# A minibinder against tubulin-specific chaperone A

The binder covers a long helical surface of tubulin-specific chaperone A from Russulaceae. One end is rich in arginine and lysine, the other carries several acidic side chains and a tryptophan, and small hydrophobic patches lie among the charges. The 68-residue binder meets this surface with two helices joined by a loop.

Target sequence: MSDSAATRRQLKIKAGVVKRYQKELALYRTEVVENERKLRSFTDTAASTNEGESWDVRNAASLVRESENMVRDTTTRLERAAGELEDLLKSAKRNAELEQDPQLRNAETVLAAVSSA

Starting binder: DEIEELIEALMEIVELMLMIMEAGDEDDEEEIEELIDELFWAIYKLLRAIRILIQQNRGKRRRRKRRD

Here is the predicted structure of the unmutated complex.
Amino acid sequence: MSDSAATRRQLKIKAGVVKRYQKELALYRTEVVENERKLRSFTDTAASTNEGESWDVRNAASLVRESENMVRDTTTRLERAAGELEDLLKSAKRNAELEQDPQLRNAETVLAAVSSA
Amino acid sequence: DEIEELIEALMEIVELMLMIMEAGDEDDEEEIEELIDELFWAIYKLLRAIRILIQQNRGKRRRRKRRD
């Protein structure tokens, strides 16, 4: 397999990984907001009824913490994947056969979206 | 909805398995290692989604029982 074909395939794979993590990070951030809303609602209800420890309050608090962990873990994975893609992109730009390759341009677009977020 | 999310997660796992098989046919060891890591992460995400779904159904059943 030629070096250009292998590099093109790696650009496609690594860009796909970065794009997926970016999408998932947004989803988990939304999940945090939704779980925080649930926690506030159950906490207000428990205070209104003068209930000490509510099953729903404990469960909602656990979901908030869990979704926050997913945000943190996905952020770490995104940073690692973006760095790997950036390194590959720099190497690929030195290859004249890849200068105008659609996969090279796609990788640039994906990295730009990560930086602006 | 939650079922759509589970199906999407399963589809991601199937796609990764196919990519690993293709990388194996090409003897690309670096690609195989990267895809296996992605596969384990995808499996972890699926298991997490299932656990959350089970917890949500427990909550709905408890609230429904109190009303009955």
């Amino acid at each position: 397999m030629s070096d250009s074909a292998a590099t093109r395939r790696q650009l496609k794979i690594k860009a796909g990984v970065v794009k997926r993590y970016q999408k998932e990070l947004a989803l988990y951030r939304t999940e945090v907001v939704e779980n925080e809303r649930k926690l506030r609602s159950f906490t207000d209800t428990a205070a209104s009824t003068n209930e000490g420890e509510s099953w729903d309050v404990r469960n909602a608090a656990s979901l908030v913490r869990e979704s926050e962990n997913m945000v943190r873990d996905t952020t770490t994975r995104l940073e690692r994947a973006a760095g790997e893609l950036e390194d590959l992109l720099k190497s690929a730009k030195r290859n004249a056969e890849l200068e105008q390759d659609p996969q090279l341009r796609n990788a640039e677009t994906v990295l730009a979206a990560v930086s602006s977020a | 909805d939650e079922i759509e999310e589970l199906i999407e997660a399963l589809m991601e796992i199937v796609e990764l398995m196919l990519m690993i098989m293709e990388a194996g046919d090409e003897d690309d060891e670096e690609e195989i290692e990267e895809l296996i890591d992605e596969l384990f992460w995808a499996i972890y995400k699926l298991l997490r989604a299932i656990r959350i779904l089970i917890q949500q159904n427990r909550g709905k059943r408890r609230r429904r029982k109190r009303r009955d």

All structures and effects here are computed rather than measured, and come from comparing predicted interfaces. Each design is made from, and judged against, the best one so far, called the incumbent.

## 1. R58M

With mutation R58M, predicted affinity goes up. Arginine at this position, late in helix 2, only grazes target W55, whereas methionine rests against it. A flexible, nonpolar side chain plausibly makes the better partner for the indole ring here. R58M is carried forward.

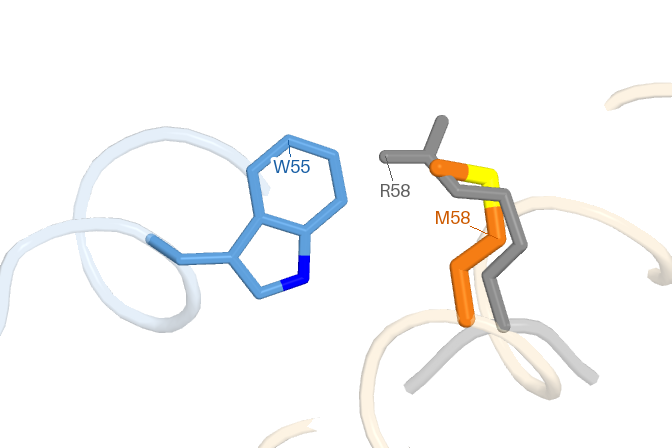
R58M beside target W55, with the old side chain in gray, the new one in orange and the target in blue. Throughout, dashed lines are the polar contacts of just the one model drawn; the discussion ignores those that don't recur across predictions.

## 2. I13V

For I13V, binding is expected to hold. Neither side chain at this helix 1 position makes a lasting contact with the target, so removing one carbon appears to matter little. The incumbent keeps isoleucine.

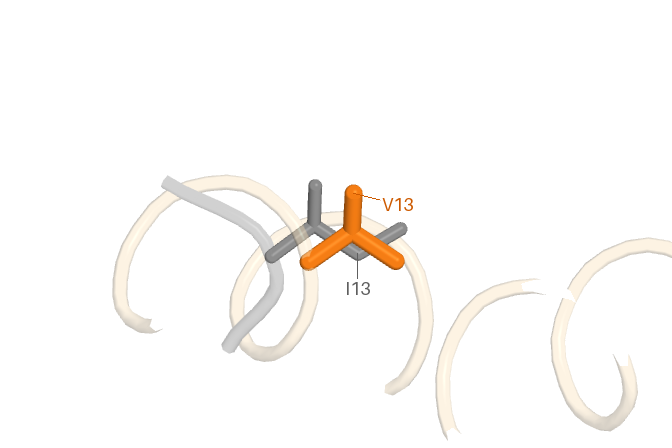
I13V, with no target residue near enough to draw.

## 3. E31L

The E31L variant is predicted to bind more strongly than the incumbent. Binder E31, early in helix 2, lies against target R9 and I13 and forms a salt bridge with that arginine. Leucine keeps only the contact with target I13, while binder E26 settles against target R9. Giving the isoleucine a hydrophobic neighbor seems to be worth more than the lost charge pair. E31L is kept.

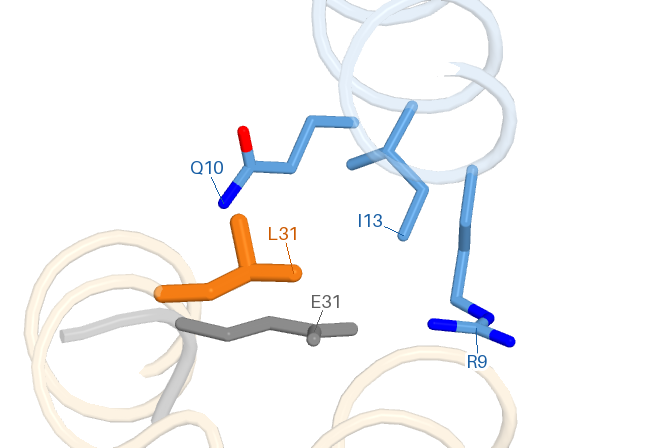
E31L with target R9, Q10 and I13.

## 4. I52L

Mutation I52L leaves predicted affinity flat. Isoleucine in helix 2 sits against target L63, which leucine only brushes. The looser fit has no evident cost, perhaps because the two isomers are similarly hydrophobic. The incumbent stands.

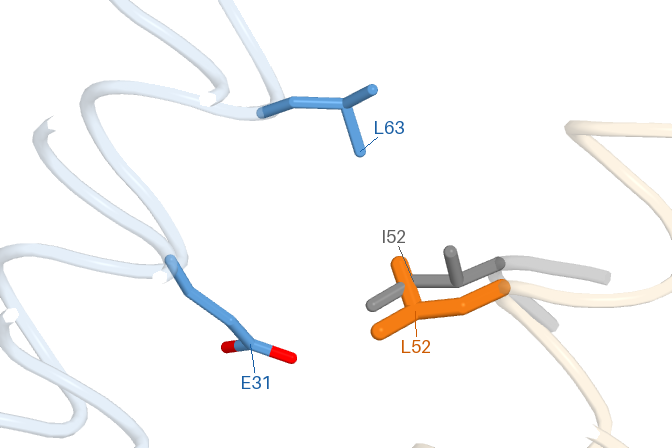
I52L with target E31 and L63.

## 5. E26Y

For E26Y, the model expects little change in binding. The glutamate, in the binder's loop, touches target M1 and R9 and pairs with the arginine's charge. Tyrosine touches both but cannot form the salt bridge, a loss that its broad ring may offset. The mutation is not retained.

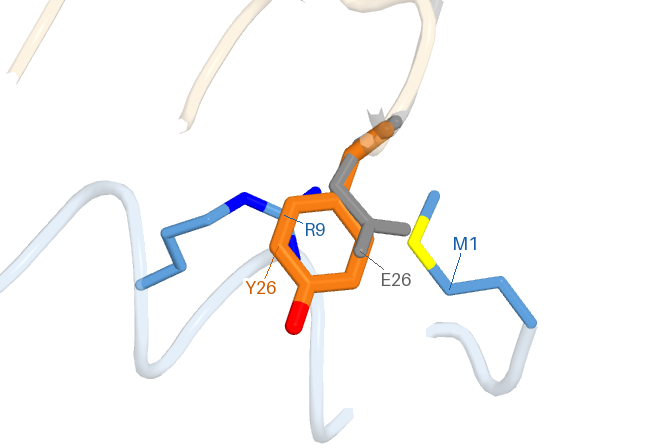
E26Y with target M1 and R9.

## 6. L6M and I36L

The variant carrying L6M and I36L has stronger modelled binding than the incumbent. Neither position, in helix 1 and helix 2 respectively, holds a steady contact with the target before or after. Elsewhere, binder E5 comes near the like charge of target E31, and binder E26 stops leaning on target R9. These contacts do not explain the gain, and neither mutation can be credited alone. Both go forward.

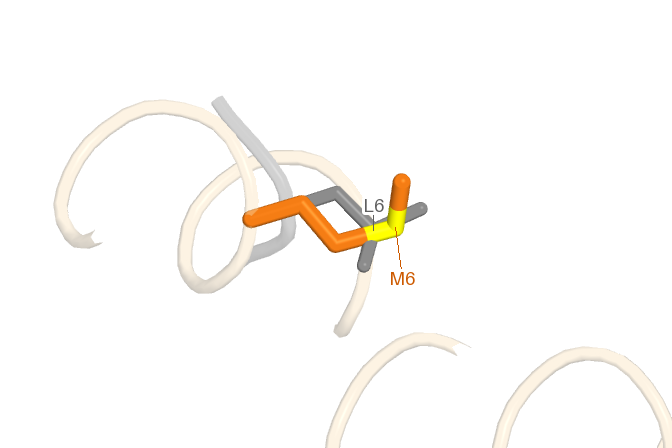
L6M, with no target residue within drawing range.

## 7. G59R

With G59R, predicted affinity goes down. The glycine, late in helix 2, makes only glancing contact with target W55 and D56, while arginine lies against target F42 and W55. However, binder I52, M58 and R63 lose their packing against target L63, W55 and D56, respectively. The added bulk probably makes its own contacts at its neighbors' expense. Glycine stays.

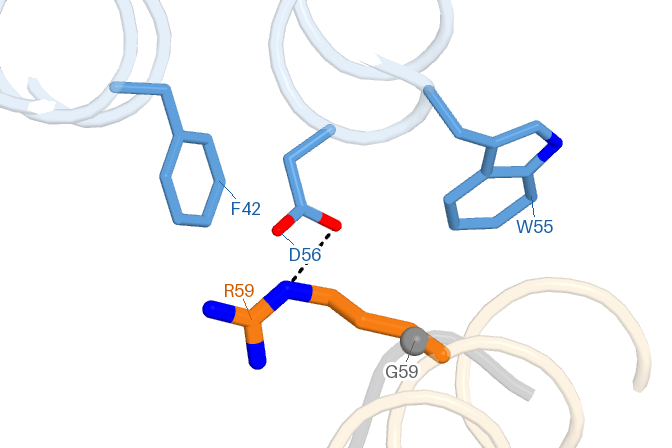
G59R with target F42, W55 and D56.

## 8. E38F

For E38F, binding is expected to fall. Binder E38, in helix 2 near the center of the interface, rests on target V17 and Y21 and hydrogen-bonds to the tyrosine. Phenylalanine retains only the valine contact, and a hydrogen bond from binder Y44 to target E66 also disappears. The site appears to want a polar group that the ring cannot supply. The incumbent is unchanged.

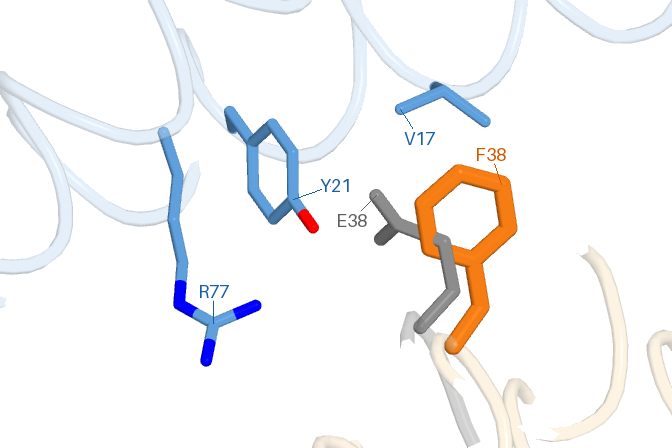
E38F with target V17, Y21 and R77.

## 9. L16D

The L16D variant surpasses the incumbent in predicted binding. Leucine at this helix 1 position has no stable partner on the target, but aspartate forms salt bridges with target K12 and R20 and touches target I13. Other parts of the helix engage too: binder E2 meets target L27, binder E5 pairs with target K23, and binder I13 replaces E12 in packing against target R20. Two close approaches between acidic groups vanish.

A carboxylate between two basic residues is the likely source of the gain, perhaps helped by a better seating of the helix. L16D joins the incumbent.

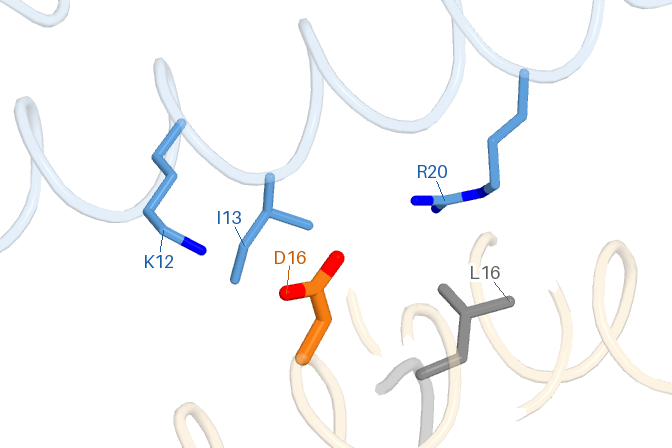
L16D with target K12, I13 and R20, the old binder superimposed on the new pose.

## 10. E38L

Mutation E38L sends predicted affinity sharply down. In this incumbent, binder E38 contacts target V17 and Y21 and forms a salt bridge with target R20. Leucine touches target R20 and Y21 but offers no countercharge. Although binder W41 gains a hydrogen bond to target E24, helix 1 loses its salt bridges from E5 to target K23 and from E12 to target R20, along with the contact from E2 to target L27.

Both hydrophobic replacements at position 38 do worse, which suggests that the carboxylate's polar interactions matter. Glutamate stays.

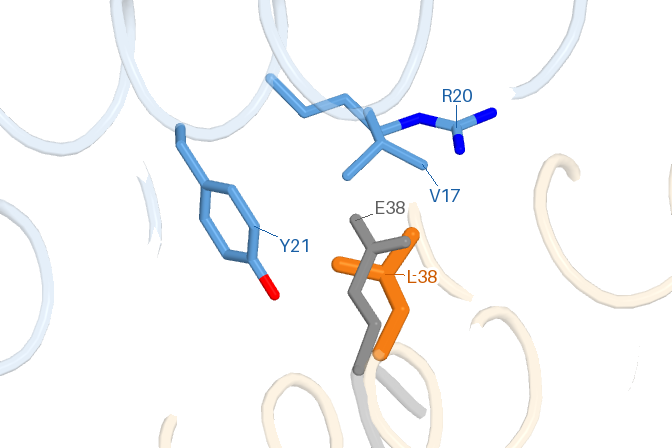
E38L with target V17, R20 and Y21.

## 11. I52L in the current background

For I52L, now alongside L6M, L16D and I36L, the model again expects binding to hold. Firm contact with target L63 gives way to light contact with target E31, L63 and E66, and binder R63 leaves target F42. The position seems to tolerate either isomer, and the incumbent keeps isoleucine.

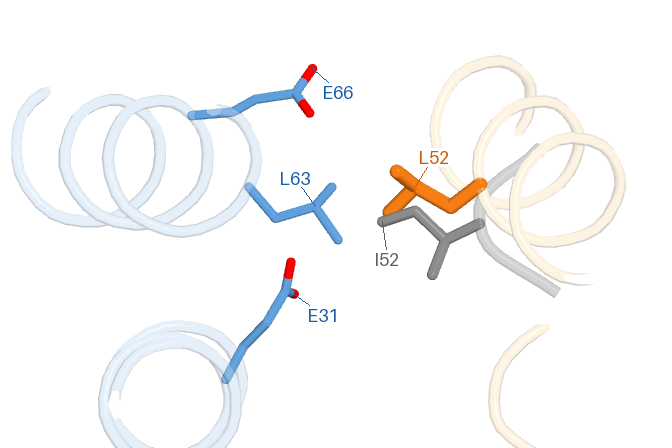
I52L with target E31, L63 and E66.

## 12. A23W and I52Y

The variant combining A23W and I52Y is predicted to bind more weakly than the incumbent. At the end of helix 1, tryptophan touches target R9 just as alanine does. In helix 2, tyrosine keeps the contact with target L63 and adds a hydrogen bond to target N35. Meanwhile, binder M19 parts from target R9 and K12, and binder D28 loses its hydrogen bond to target Q10.

Those losses lie near binder position 23 and could reflect crowding by tryptophan, but neither mutation is tested alone. Both are dropped.

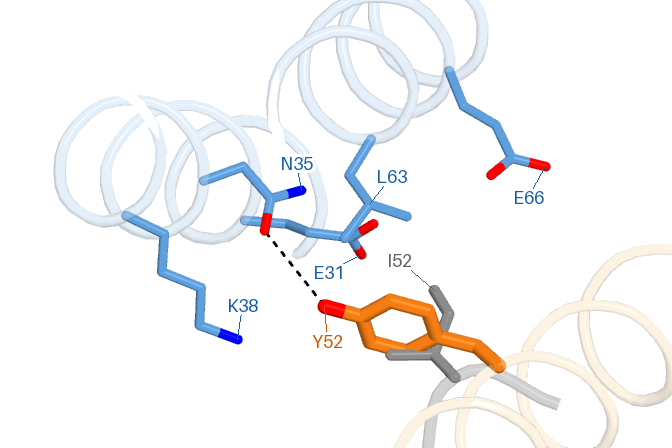
I52Y with target E31, N35, K38, L63 and E66.

## 13. R62K

With R62K, predicted affinity is level. The arginine, near the end of helix 2, lies against target W55, while lysine finds no lasting partner. Binder R63 also loses its contact with target F42 and its salt bridge to target D56. That these losses cost so little suggests the contacts are peripheral. The incumbent stands.

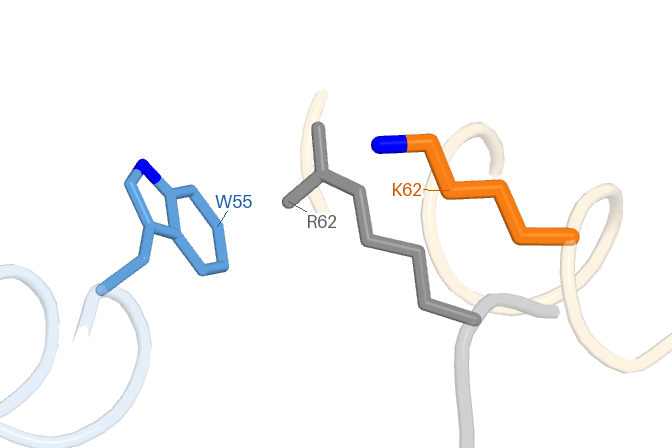
R62K beside target W55.

## 14. E34Q

For E34Q, binding is expected to stay about the same. Binder E34 in helix 2 forms a salt bridge with target K14 but also sits near the negative charge of target E84. Glutamine hydrogen-bonds to both and touches target V17, while binder R66 gains a salt bridge to target E51. Removing an attraction and a repulsion together may be an even trade. The mutation is not adopted.

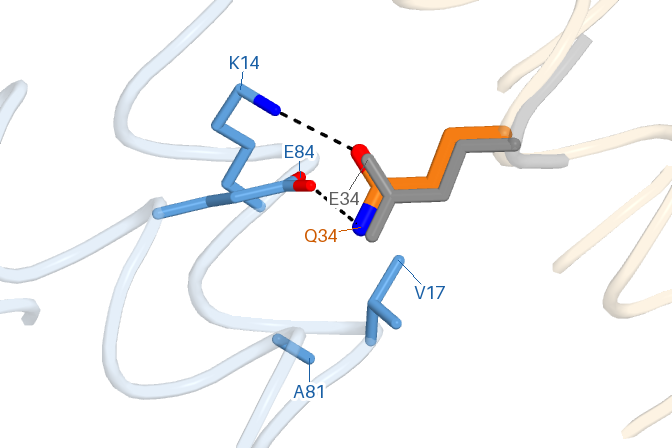
E34Q with target K14, V17, A81 and E84.

## 15. E5I

The E5I variant has stronger computed binding than the incumbent. Near the start of helix 1, a salt bridge to target K23 is exchanged for packing against target K23 and L27. Binder E8 takes over the salt bridge, binder M6 replaces K45 in packing against target E24, and binder E12 meets target R20. Isoleucine probably suits the patch formed by the leucine and the lysine's hydrocarbon stem, while the lysine's charge still has a partner. E5I is kept.

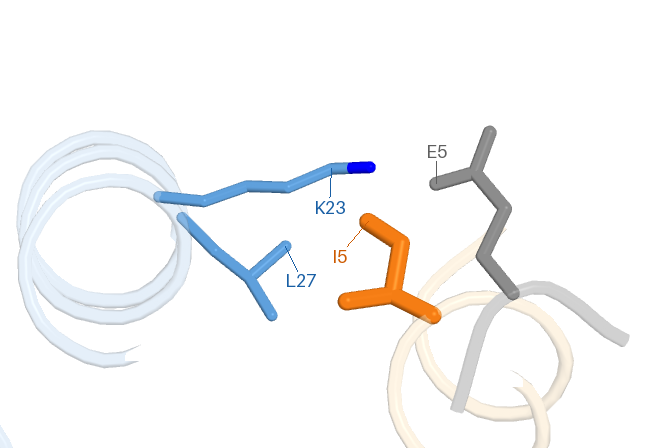
E5I with target K23 and L27.

## 16. E2V

With E2V, predicted affinity drops steeply. Binder E2, at the start of helix 1, rests on target L27 despite the nearby like charge of target E31. Valine makes no steady contact, binder I5 comes off target K23 and L27, and binder M6 comes off target E24. Farther along, binder E15 and M19 gain contacts with target R20 and I13, but binder E12 nears the like charge of target E24.

The start of the helix appears to lose its grip, perhaps because valine is shorter and less favorable in a helix. Glutamate stays.

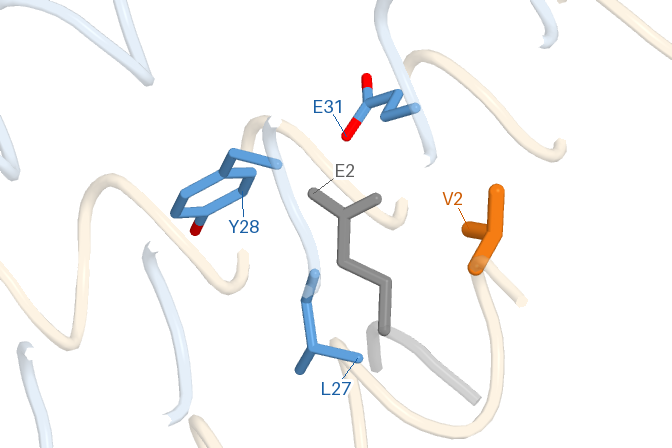
E2V with target L27, Y28 and E31.

## The resulting binder

The best overall is design 15, which carries E5I, L6M, L16D, E31L, I36L and R58M. It is predicted to bind far better than the starting binder, and its interface is modelled with confidence.

Final sequence: DEIEIMIEALMEIVEDMLMIMEAGDEDDEELIEELLDELFWAIYKLLRAIRILIQQNMGKRRRRKRRD

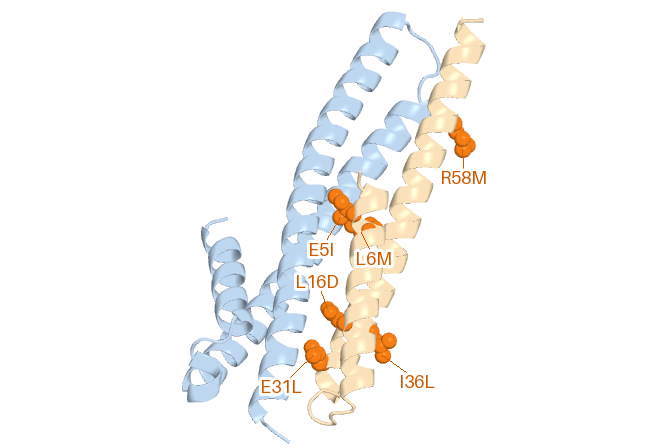
The whole final complex, with the target in pale blue, the binder in pale orange and side chains that differ from the start as orange spheres.

## What this target wants

The predictions favor acidic side chains at binder positions 16 and 38, around target R20, and glutamate over valine at position 2. They favor aliphatic side chains at position 5, against target K23 and L27, and at position 31, against target I13. Methionine is preferred to arginine at 58, although its contact with target W55 is not a steady feature of the final complex. Binder M6 and L36 are favored as a pair, for unclear reasons.

Helix 2 also covers target M70 with W41 and Y44, and its K45, R48 and R51 meet the acidic patch of target E24, E31 and E66. These binder positions are never varied, so their importance is inferred from contacts alone.

The predictions disfavor hydrophobic residues at 38, arginine in place of glycine at 59, and the combination of large aromatics at 23 and 52. A new local contact is no guarantee of progress, especially when contacts elsewhere along the helices are lost with it.